The nanobody in this study covered a surface of an SprT family protein from Proteinivorax made up of a loop near the start of the chain, two helical segments and a short glycine-rich loop between them. Structures and outcomes alike were computational: a predicted model of the complex, not an assay, decided how each design fared.

Target sequence: MEKQAREITDSELTELTKTVSKQFFETLPSITTTFNHKCLINNRLQTTAGRFITPSCNIEINPKYYAKYGKNSLVDVIKHELVHYHLYRLGGGFKHGDSDFKKLCQIVGAPRYCKPLKKPKFTYICKKCSNQFLRMRKVDVKRYRCGSCKGKLLPYDKI

Starting nanobody: EVQLQASGGGFVQPGGSLRLSCAASGSNFDRLIVGWFRQAPGKEREFVSAIESSGSGTSYYADSVKGRFTISRDNSKNTVYLQMNSLRAEDTATYYCAPYIPGLVLTGKRYWGQGTQVTVSS

Predicted complex (target, then binder):
Amino acid sequence: MEKQAREITDSELTELTKTVSKQFFETLPSITTTFNHKCLINNRLQTTAGRFITPSCNIEINPKYYAKYGKNSLVDVIKHELVHYHLYRLGGGFKHGDSDFKKLCQIVGAPRYCKPLKKPKFTYICKKCSNQFLRMRKVDVKRYRCGSCKGKLLPYDKI
Amino acid sequence: EVQLQASGGGFVQPGGSLRLSCAASGSNFDRLIVGWFRQAPGKEREFVSAIESSGSGTSYYADSVKGRFTISRDNSKNTVYLQMNSLRAEDTATYYCAPYIPGLVLTGKRYWGQGTQVTVSS
Repeated sequence: MEKQAREITDSELTELTKTVSKQFFETLPSITTTFNHKCLINNRLQTTAGRFITPSCNIEINPKYYAKYGKNSLVDVIKHELVHYHLYRLGGGFKHGDSDFKKLCQIVGAPRYCKPLKKPKFTYICKKCSNQFLRMRKVDVKRYRCGSCKGKLLPYDKI
Repeated sequence: EVQLQASGGGFVQPGGSLRLSCAASGSNFDRLIVGWFRQAPGKEREFVSAIESSGSGTSYYADSVKGRFTISRDNSKNTVYLQMNSLRAEDTATYYCAPYIPGLVLTGKRYWGQGTQVTVSS
């Protein structure tokens, strides 16, 4: 019953996020925003590394991502979410497809996207509309239909 | 956190002058590089001038306005000014002021606000 590796707390995660913000964002000219919200652990996240929440401006981190990919990846996820944060607060384009987001990621050295925690194990294609569906668990294709057109789903396991 | 409001636009004859003001509210004015930008109908927004946050107030100008426009700042009033002299018809545009981030001109509409109209017409 020896001590397990210590888990990061919400408070420690928030302080790390403030440190990353000060070091990589708040040192830039005209970044007038300061990270002054919370960075919280969300154990219910499954595949995403983290997320930025509007309008509360809090950041949430998937602790399984940190456990799998290590401490340096945590800083990368925090940088990524801080790009959303600072752009949102500045009134710029803060979504992944916005040029503002892409450019600020480049300036601060943040990844534009993080490695997925899990690869989808199963792929299905709709026979009618040809939409593809990626799932972590097998779908009972006898029971379930395409959500878009109600067509029959087929496993897409052949190239 | 910081809000910038452009004002002082108007109608002027070619060769005339106007002074635009960019007033800041909130904190962190002393860390701002303030940029002036302009957009004519049907054209992309273009850089006009910027002034650095330092006490020296190093200034930058687009080639099209060098020698005619002068940017300045008054930190006691949290205000940046753009003195526009020898105005030409091609200077007609909506003028915006915004924090200038080197390497990044933000594109969000909420960021830019309404601006101030300058019309140069005989």

Residues are numbered sequentially along each chain, not by an antibody scheme. All replacements were in the binder, and each design was built from and compared with the baseline, the best design up to that point.

## Design 1: Y100I+G108S

In CDR3, Tyr100 hydrogen-bonded through its backbone to target Ser30, while Gly108 grazed target Gly91 to Gly93 and Asp100. The pair was predicted to boost binding and became the baseline. Ile100 kept the backbone bond, which needs no aromatic ring, and Ser108 settled against target Gly92. Neither replacement could be credited alone.

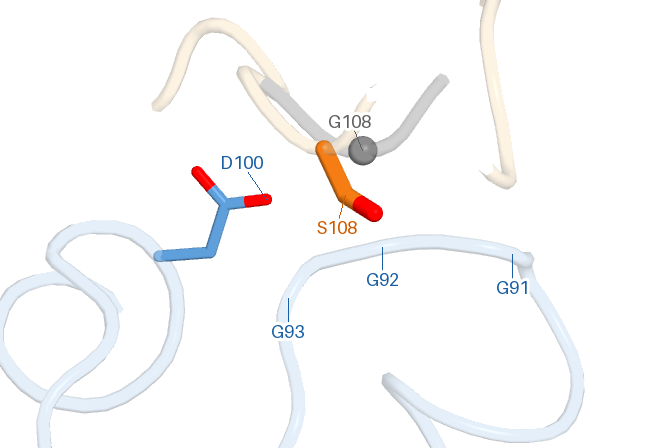
G108S is shown near target Gly91, Gly92, Gly93 and Asp100, with the old side chain gray, the new one orange and target residues blue. In every panel, a dashed line is a polar contact in that particular model; a bond that most other predictions lack is treated as absent in the text.

## Design 2: R31L+P99K+P102F

Arg31 in CDR1 hydrogen-bonded to the backbone of target Glu26, Leu28, Ser30 and Ile31. In CDR3, Pro99 brushed target Ser30 and Pro102 rested on target Pro29. The modelled interaction became much weaker, and the baseline was kept. No reliable pose emerged. Leucine cannot reproduce arginine's side-chain hydrogen bonds, and removing both prolines may also have loosened CDR3.

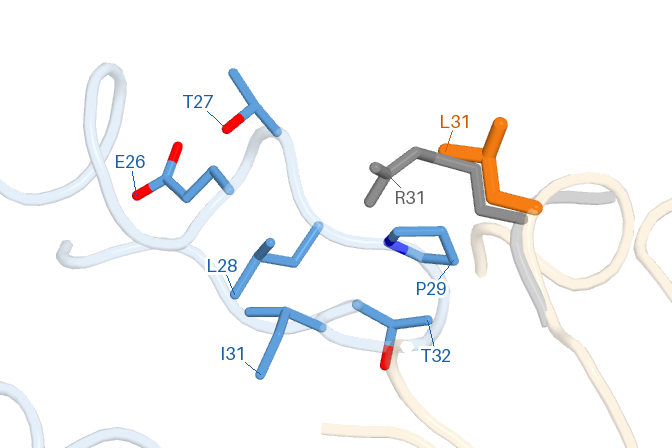
R31L is laid onto the earlier pose beside target Glu26, Leu28 and Ile31.

## Design 3: I33Y+G103Y+T107D

Ile33 in CDR1 lay against target Pro29 and made a backbone bond to target Ser30. In CDR3, Gly103 skimmed target Lys103 and Ile107, and Thr107 hydrogen-bonded to target Ser99 and Asp100. The design ranked far worse and was dropped. Its placement was uncertain, but the tyrosines may have crowded the interface, and the new aspartate may have repelled target Asp100.

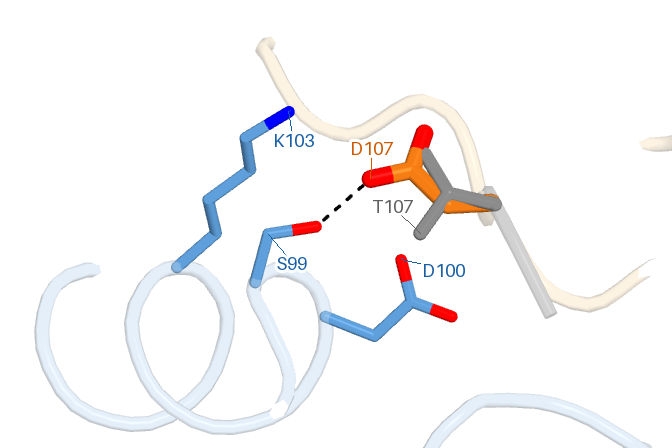
T107D is shown with target Ser99, Asp100 and Lys103.

## Design 4: E52D+S108G

Glu52 in CDR2 had no consistent target contact, and Ser108 lay against target Gly92. The predicted effect was neutral, so the baseline stayed. Asp52 also lacked a steady partner, while Gly108 made a backbone bond to target Asp100. Binder Val2 replaced Leu32 against target Thr32. These exchanges may have balanced out, and the serine appeared dispensable.

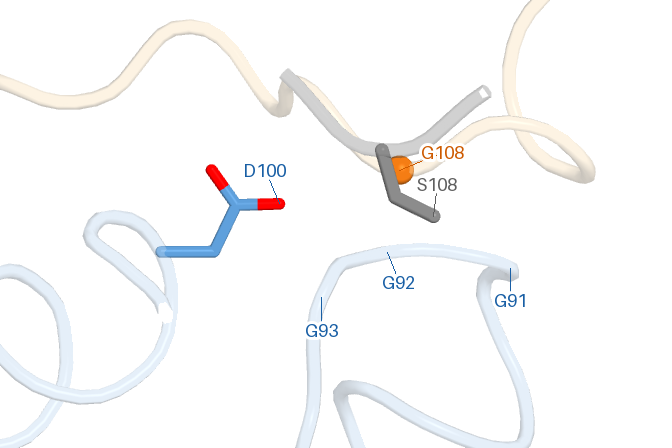
S108G is shown beside target Gly91, Gly92, Gly93 and Asp100.

## Design 5: I33A+I100Y+S108G

Binder Ile33 touched target Pro29, the backbones of binder Ile33 and Ile100 bonded to target Ser30, and Ser108 met target Gly92. The combination was computed to be highly unfavorable and was discarded. It could not be placed reliably. Since it differed from the starting nanobody only by I33A, the likely cause was the loss of isoleucine's hydrophobic bulk against target Pro29.

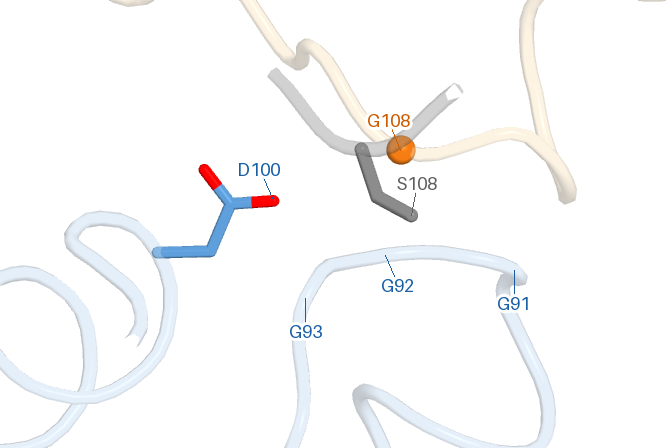
S108G is laid onto the earlier pose near target Gly91, Gly92 and Asp100.

## Design 6: S108Y+R110Q

Ser108 contacted target Gly92, and Arg110, also in CDR3, just reached target Gly91. The pair was predicted to diminish binding sharply and was not kept. Tyr108 nevertheless lay against target Gly92, Gly93 and Asp98 and hydrogen-bonded to the aspartate. Gln110 had no stable partner, and binder Val2 gained target Thr32. These contacts did not explain the decline.

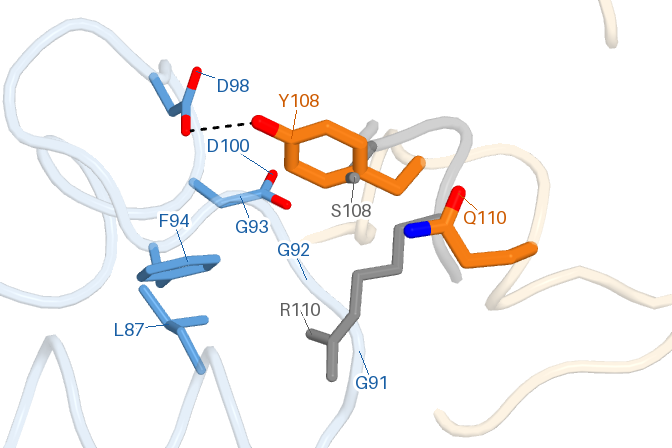
S108Y+R110Q is shown with target Gly91, Gly92, Gly93 and Asp98.

## Design 7: N28Q+P99S+Y111N

Asn28 in CDR1 rested on target Thr32. In CDR3, Pro99 grazed target Ser30, and Tyr111 grazed target Leu90 and Gly91. The modelled interaction became stronger, making this the new baseline. Gln28 kept the packing and added a hydrogen bond to the backbone of target Thr32, perhaps through its longer reach. Ser99 stayed marginal, and Asn111 had no lasting contact. Binder Thr107 gained packing against target Asp100, and Val2 replaced Leu32 against target Thr32. The individual contributions were unresolved.

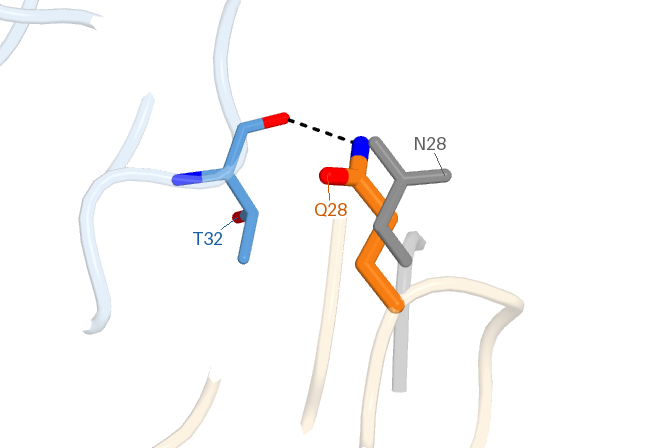
N28Q is shown beside target Thr32.

## Design 8: R31K+I33L+P102N

Binder Arg31 bonded to the backbone of the target loop around Ser30, while Ile33 and Pro102 both lay against target Pro29. The predicted effect was strongly negative, and the baseline stood. No dependable pose remained. Lysine keeps the charge but lacks arginine's broad hydrogen-bonding group, leucine branches differently from isoleucine, and asparagine is polar, so each may have spoiled a close fit.

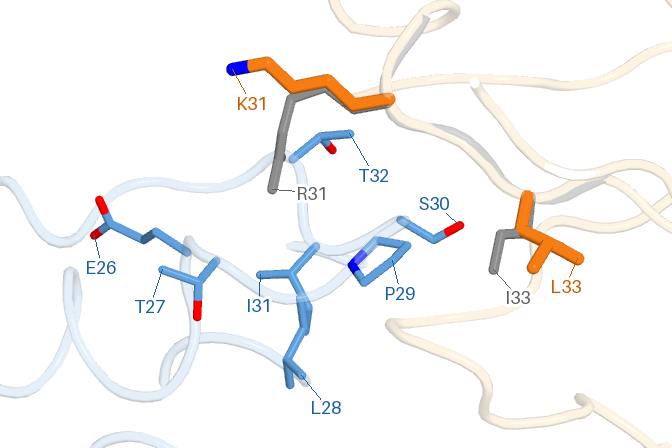
R31K+I33L is laid onto the earlier pose along target Glu26 to Thr32.

## Design 9: L32S+L106P+S108T

Leu32 in CDR1 now touched target Ser30. In CDR3, Leu106 touched target Gly92 and Asp100, and Ser108 bonded to the backbone of target Gly91. This design ranked much worse and was set aside. Its binding geometry was unresolved. Removing both leucines probably cost packing, and proline may have distorted CDR3.

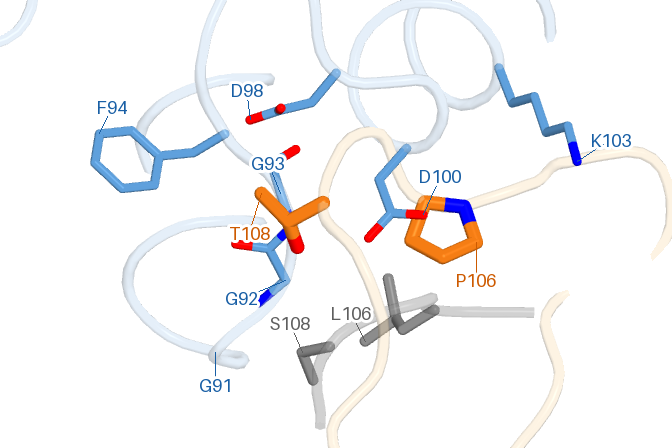
L106P+S108T is laid onto the earlier pose near target Gly91, Gly92 and Asp100.

## Design 10: P102F+T107N

Binder Pro102 sat against target Pro29, and Thr107 held target Asp100 through packing and both backbone and side-chain hydrogen bonds. Predicted binding was greatly diminished, leaving the baseline in place. The model gave no trustworthy pose. Phenylalanine may have been too large for the proline's site, and asparagine, although polar, may not have matched the geometry of threonine's hydroxyl.

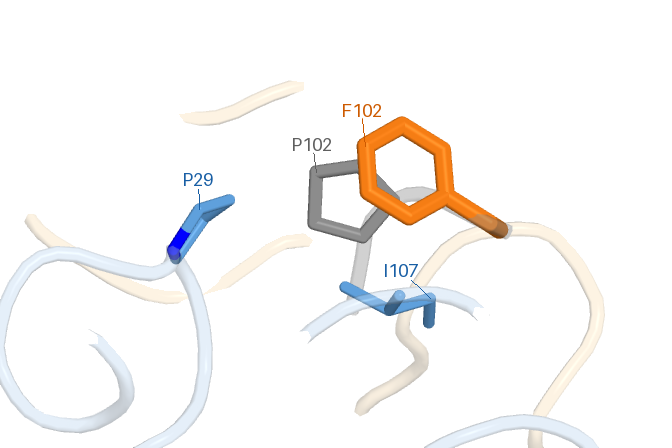
P102F is shown with target Pro29 and Ile107.

## Design 11: I33G+S108G

Binder Ile33 contacted target Pro29 and Ser30, and Ser108 bonded to the backbone of target Gly91. The modelled interaction weakened greatly, and the pair was rejected. The binder had no well-defined placement. Because S108G had been tolerated in design 4, the loss of the Ile33 side chain was the likelier cause.

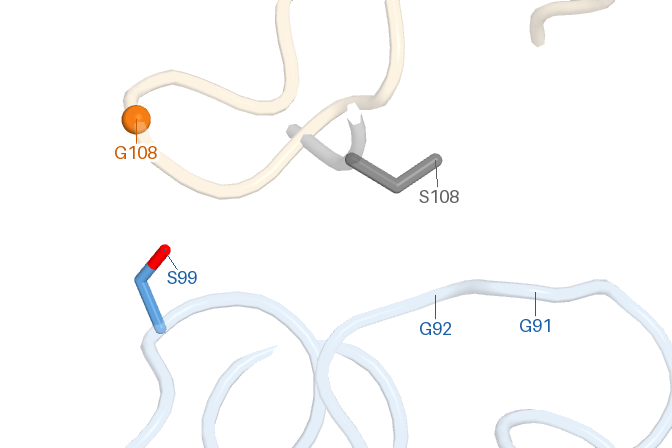
S108G is laid onto the earlier pose beside target Gly91, Gly92 and Ser99.

## Design 12: L106N+T107R

Binder Leu106 lay against target Gly92 and Asp100, and Thr107 hydrogen-bonded to that aspartate. The pair was computed to be very unfavorable and was not carried forward. No convincing pose was found. Arginine could in principle pair with target Asp100, but it may have been too long for a site suited to threonine, while asparagine gave up leucine's nonpolar surface.

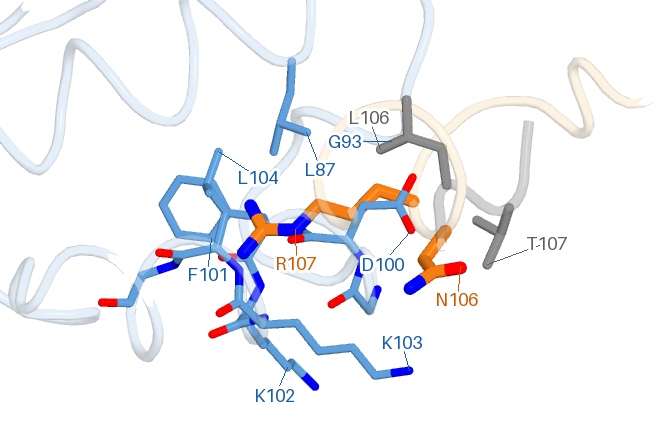
L106N+T107R is laid onto the earlier pose near target Ser99, Asp100 and Lys103.

## Design 13: S99P+S108G+N111I

Binder Ser99 brushed target Ser30, Ser108 bonded to the backbone of target Gly91, and Asn111 had no regular partner. The predicted effect was positive, and the design became the baseline. The new contacts were all light: Pro99 with target Ser30, Gly108 with target Gly91, Gly92 and Asp100, and Ile111 with target Leu90 and Gly91. Binder Leu106 lost its packing on target Gly92. Contacts alone did not account for the gain, though proline may have stiffened CDR3 and isoleucine may have suited the nearby leucine.

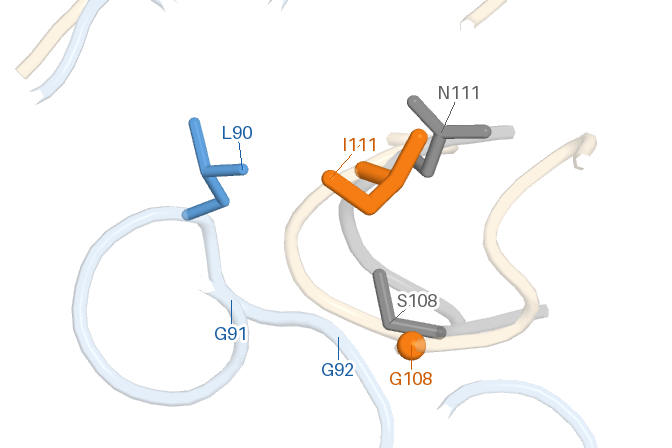
S108G+N111I is shown with target Leu90, Gly91 and Gly92.

## Design 14: G103T+L106I+R110T

Binder Gly103 skimmed target Lys103 and Ile107, Leu106 now lay against target Leu90 and Asp100, and Arg110 grazed target Tyr88, Arg89 and Gly91. The design ranked far worse, so the baseline was retained. Its pose was unreliable. All the new side chains branch close to the backbone, which may have disfavored the bound shape of CDR3.

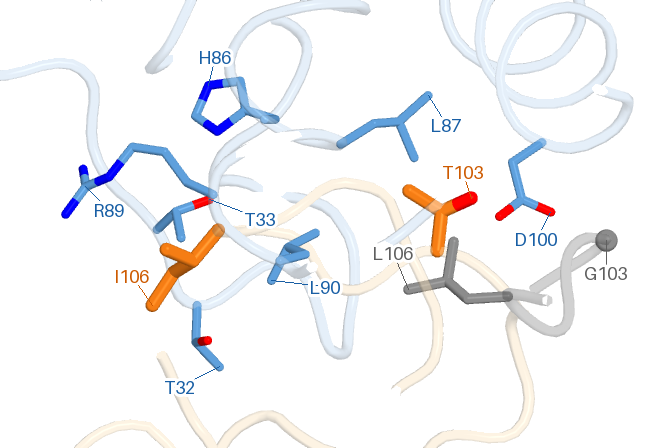
G103T+L106I is laid onto the earlier pose, with target Leu87, Leu90 and Asp100 drawn.

## Design 15: R31N+I101F+P102I

Binder Arg31 bonded to the backbone of the target loop, Ile101 in CDR3 lay against target Ser30 and Ile31, and Pro102 met target Pro29. The replacements were predicted to diminish binding severely and were abandoned. The complex was not modelled with confidence. Asparagine was probably too short to span arginine's partners, and the larger CDR3 side chains may have crowded the same loop.

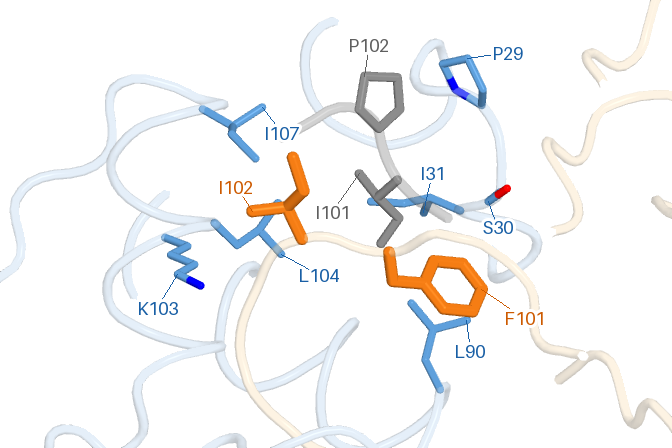
I101F+P102I is laid onto the earlier pose beside target Pro29, Ser30 and Ile31.

## Design 16: I101M+G103Q

Binder Ile101 contacted target Ser30 and Ile31, while Gly103 lay at the edge of target Lys103 and Ile107. The predicted effect was markedly negative, and the baseline was unchanged. No reliable geometry was obtained. Flexible methionine may have fitted less snugly than isoleucine, or position 103 may have needed glycine's small size and backbone freedom.

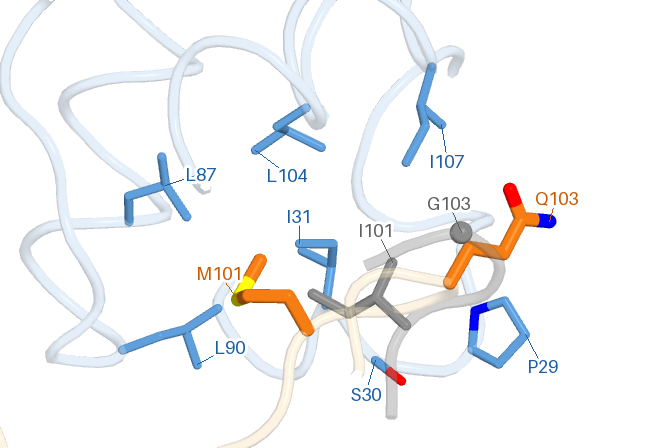
I101M+G103Q is shown with target Ser30, Ile31, Leu104 and Ile107.

## Design 17: L104I+T107L

In CDR3, Leu104 lay against target Asp100, Lys103 and Leu104, and Thr107 hydrogen-bonded to target Asp100. The modelled interaction became far weaker, and the pair was not adopted. The pose shifted: binder Ile104 traded target Asp100 for Ile107, and Arg110 settled on target Gly91. Binder Leu107 kept only the backbone bond to target Asp100, so the missing hydroxyl plausibly contributed to the decline.

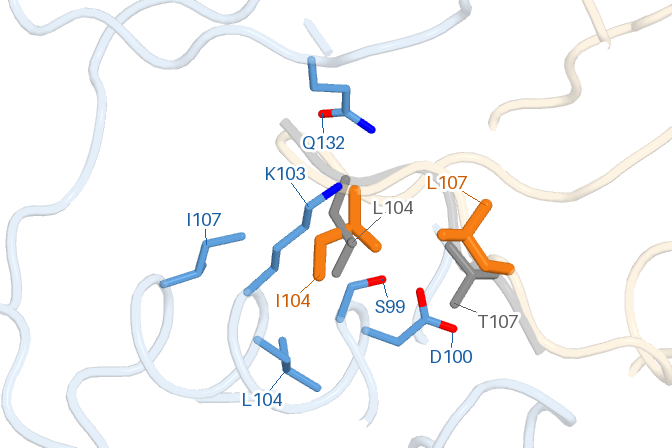
L104I+T107L is shown near target Asp100, Lys103, Leu104 and Ile107, with the old binder laid onto the new pose.

## What the predictions favored

Design 13 was the best overall. It differed from the start by N28Q+Y100I+Y111I, ranked far better, and had a confidently predicted interface.

Final nanobody: EVQLQASGGGFVQPGGSLRLSCAASGSQFDRLIVGWFRQAPGKEREFVSAIESSGSGTSYYADSVKGRFTISRDNSKNTVYLQMNSLRAEDTATYYCAPIIPGLVLTGKRIWGQGTQVTVSS

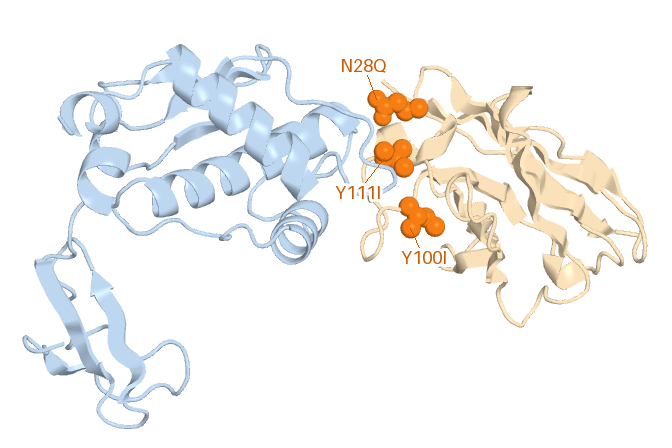
The final complex is shown with the target pale blue, the binder pale orange and the side chains that differ from the start as orange spheres.

The predictions favored a binder that gripped two patches. At the target loop from Glu26 to Thr32, they favored arginine at binder position 31 to hydrogen-bond with the backbone, isoleucine at 33 and proline at 102 against target Pro29, and isoleucine at 101 against target Ser30 and Ile31. Binder Gln28 and Val2 covered target Thr32, and Leu32 met target Ser30. At the helical patch, they favored leucines at binder positions 104 and 106, glycine at 103, and threonine at 107 to hydrogen-bond with target Asp100.

The gains came from designs that altered peripheral or backbone-bonded positions, ending with isoleucine at binder positions 100 and 111. The predictions argued against shrinking binder Ile33, adding bulk at 102 or 103, and replacing Arg31, Thr107 or the lightly engaged Arg110, even with similar residues. Most of these replacements were tested only in combination, so the evidence was firmer for preserving the core as a whole than for any one position.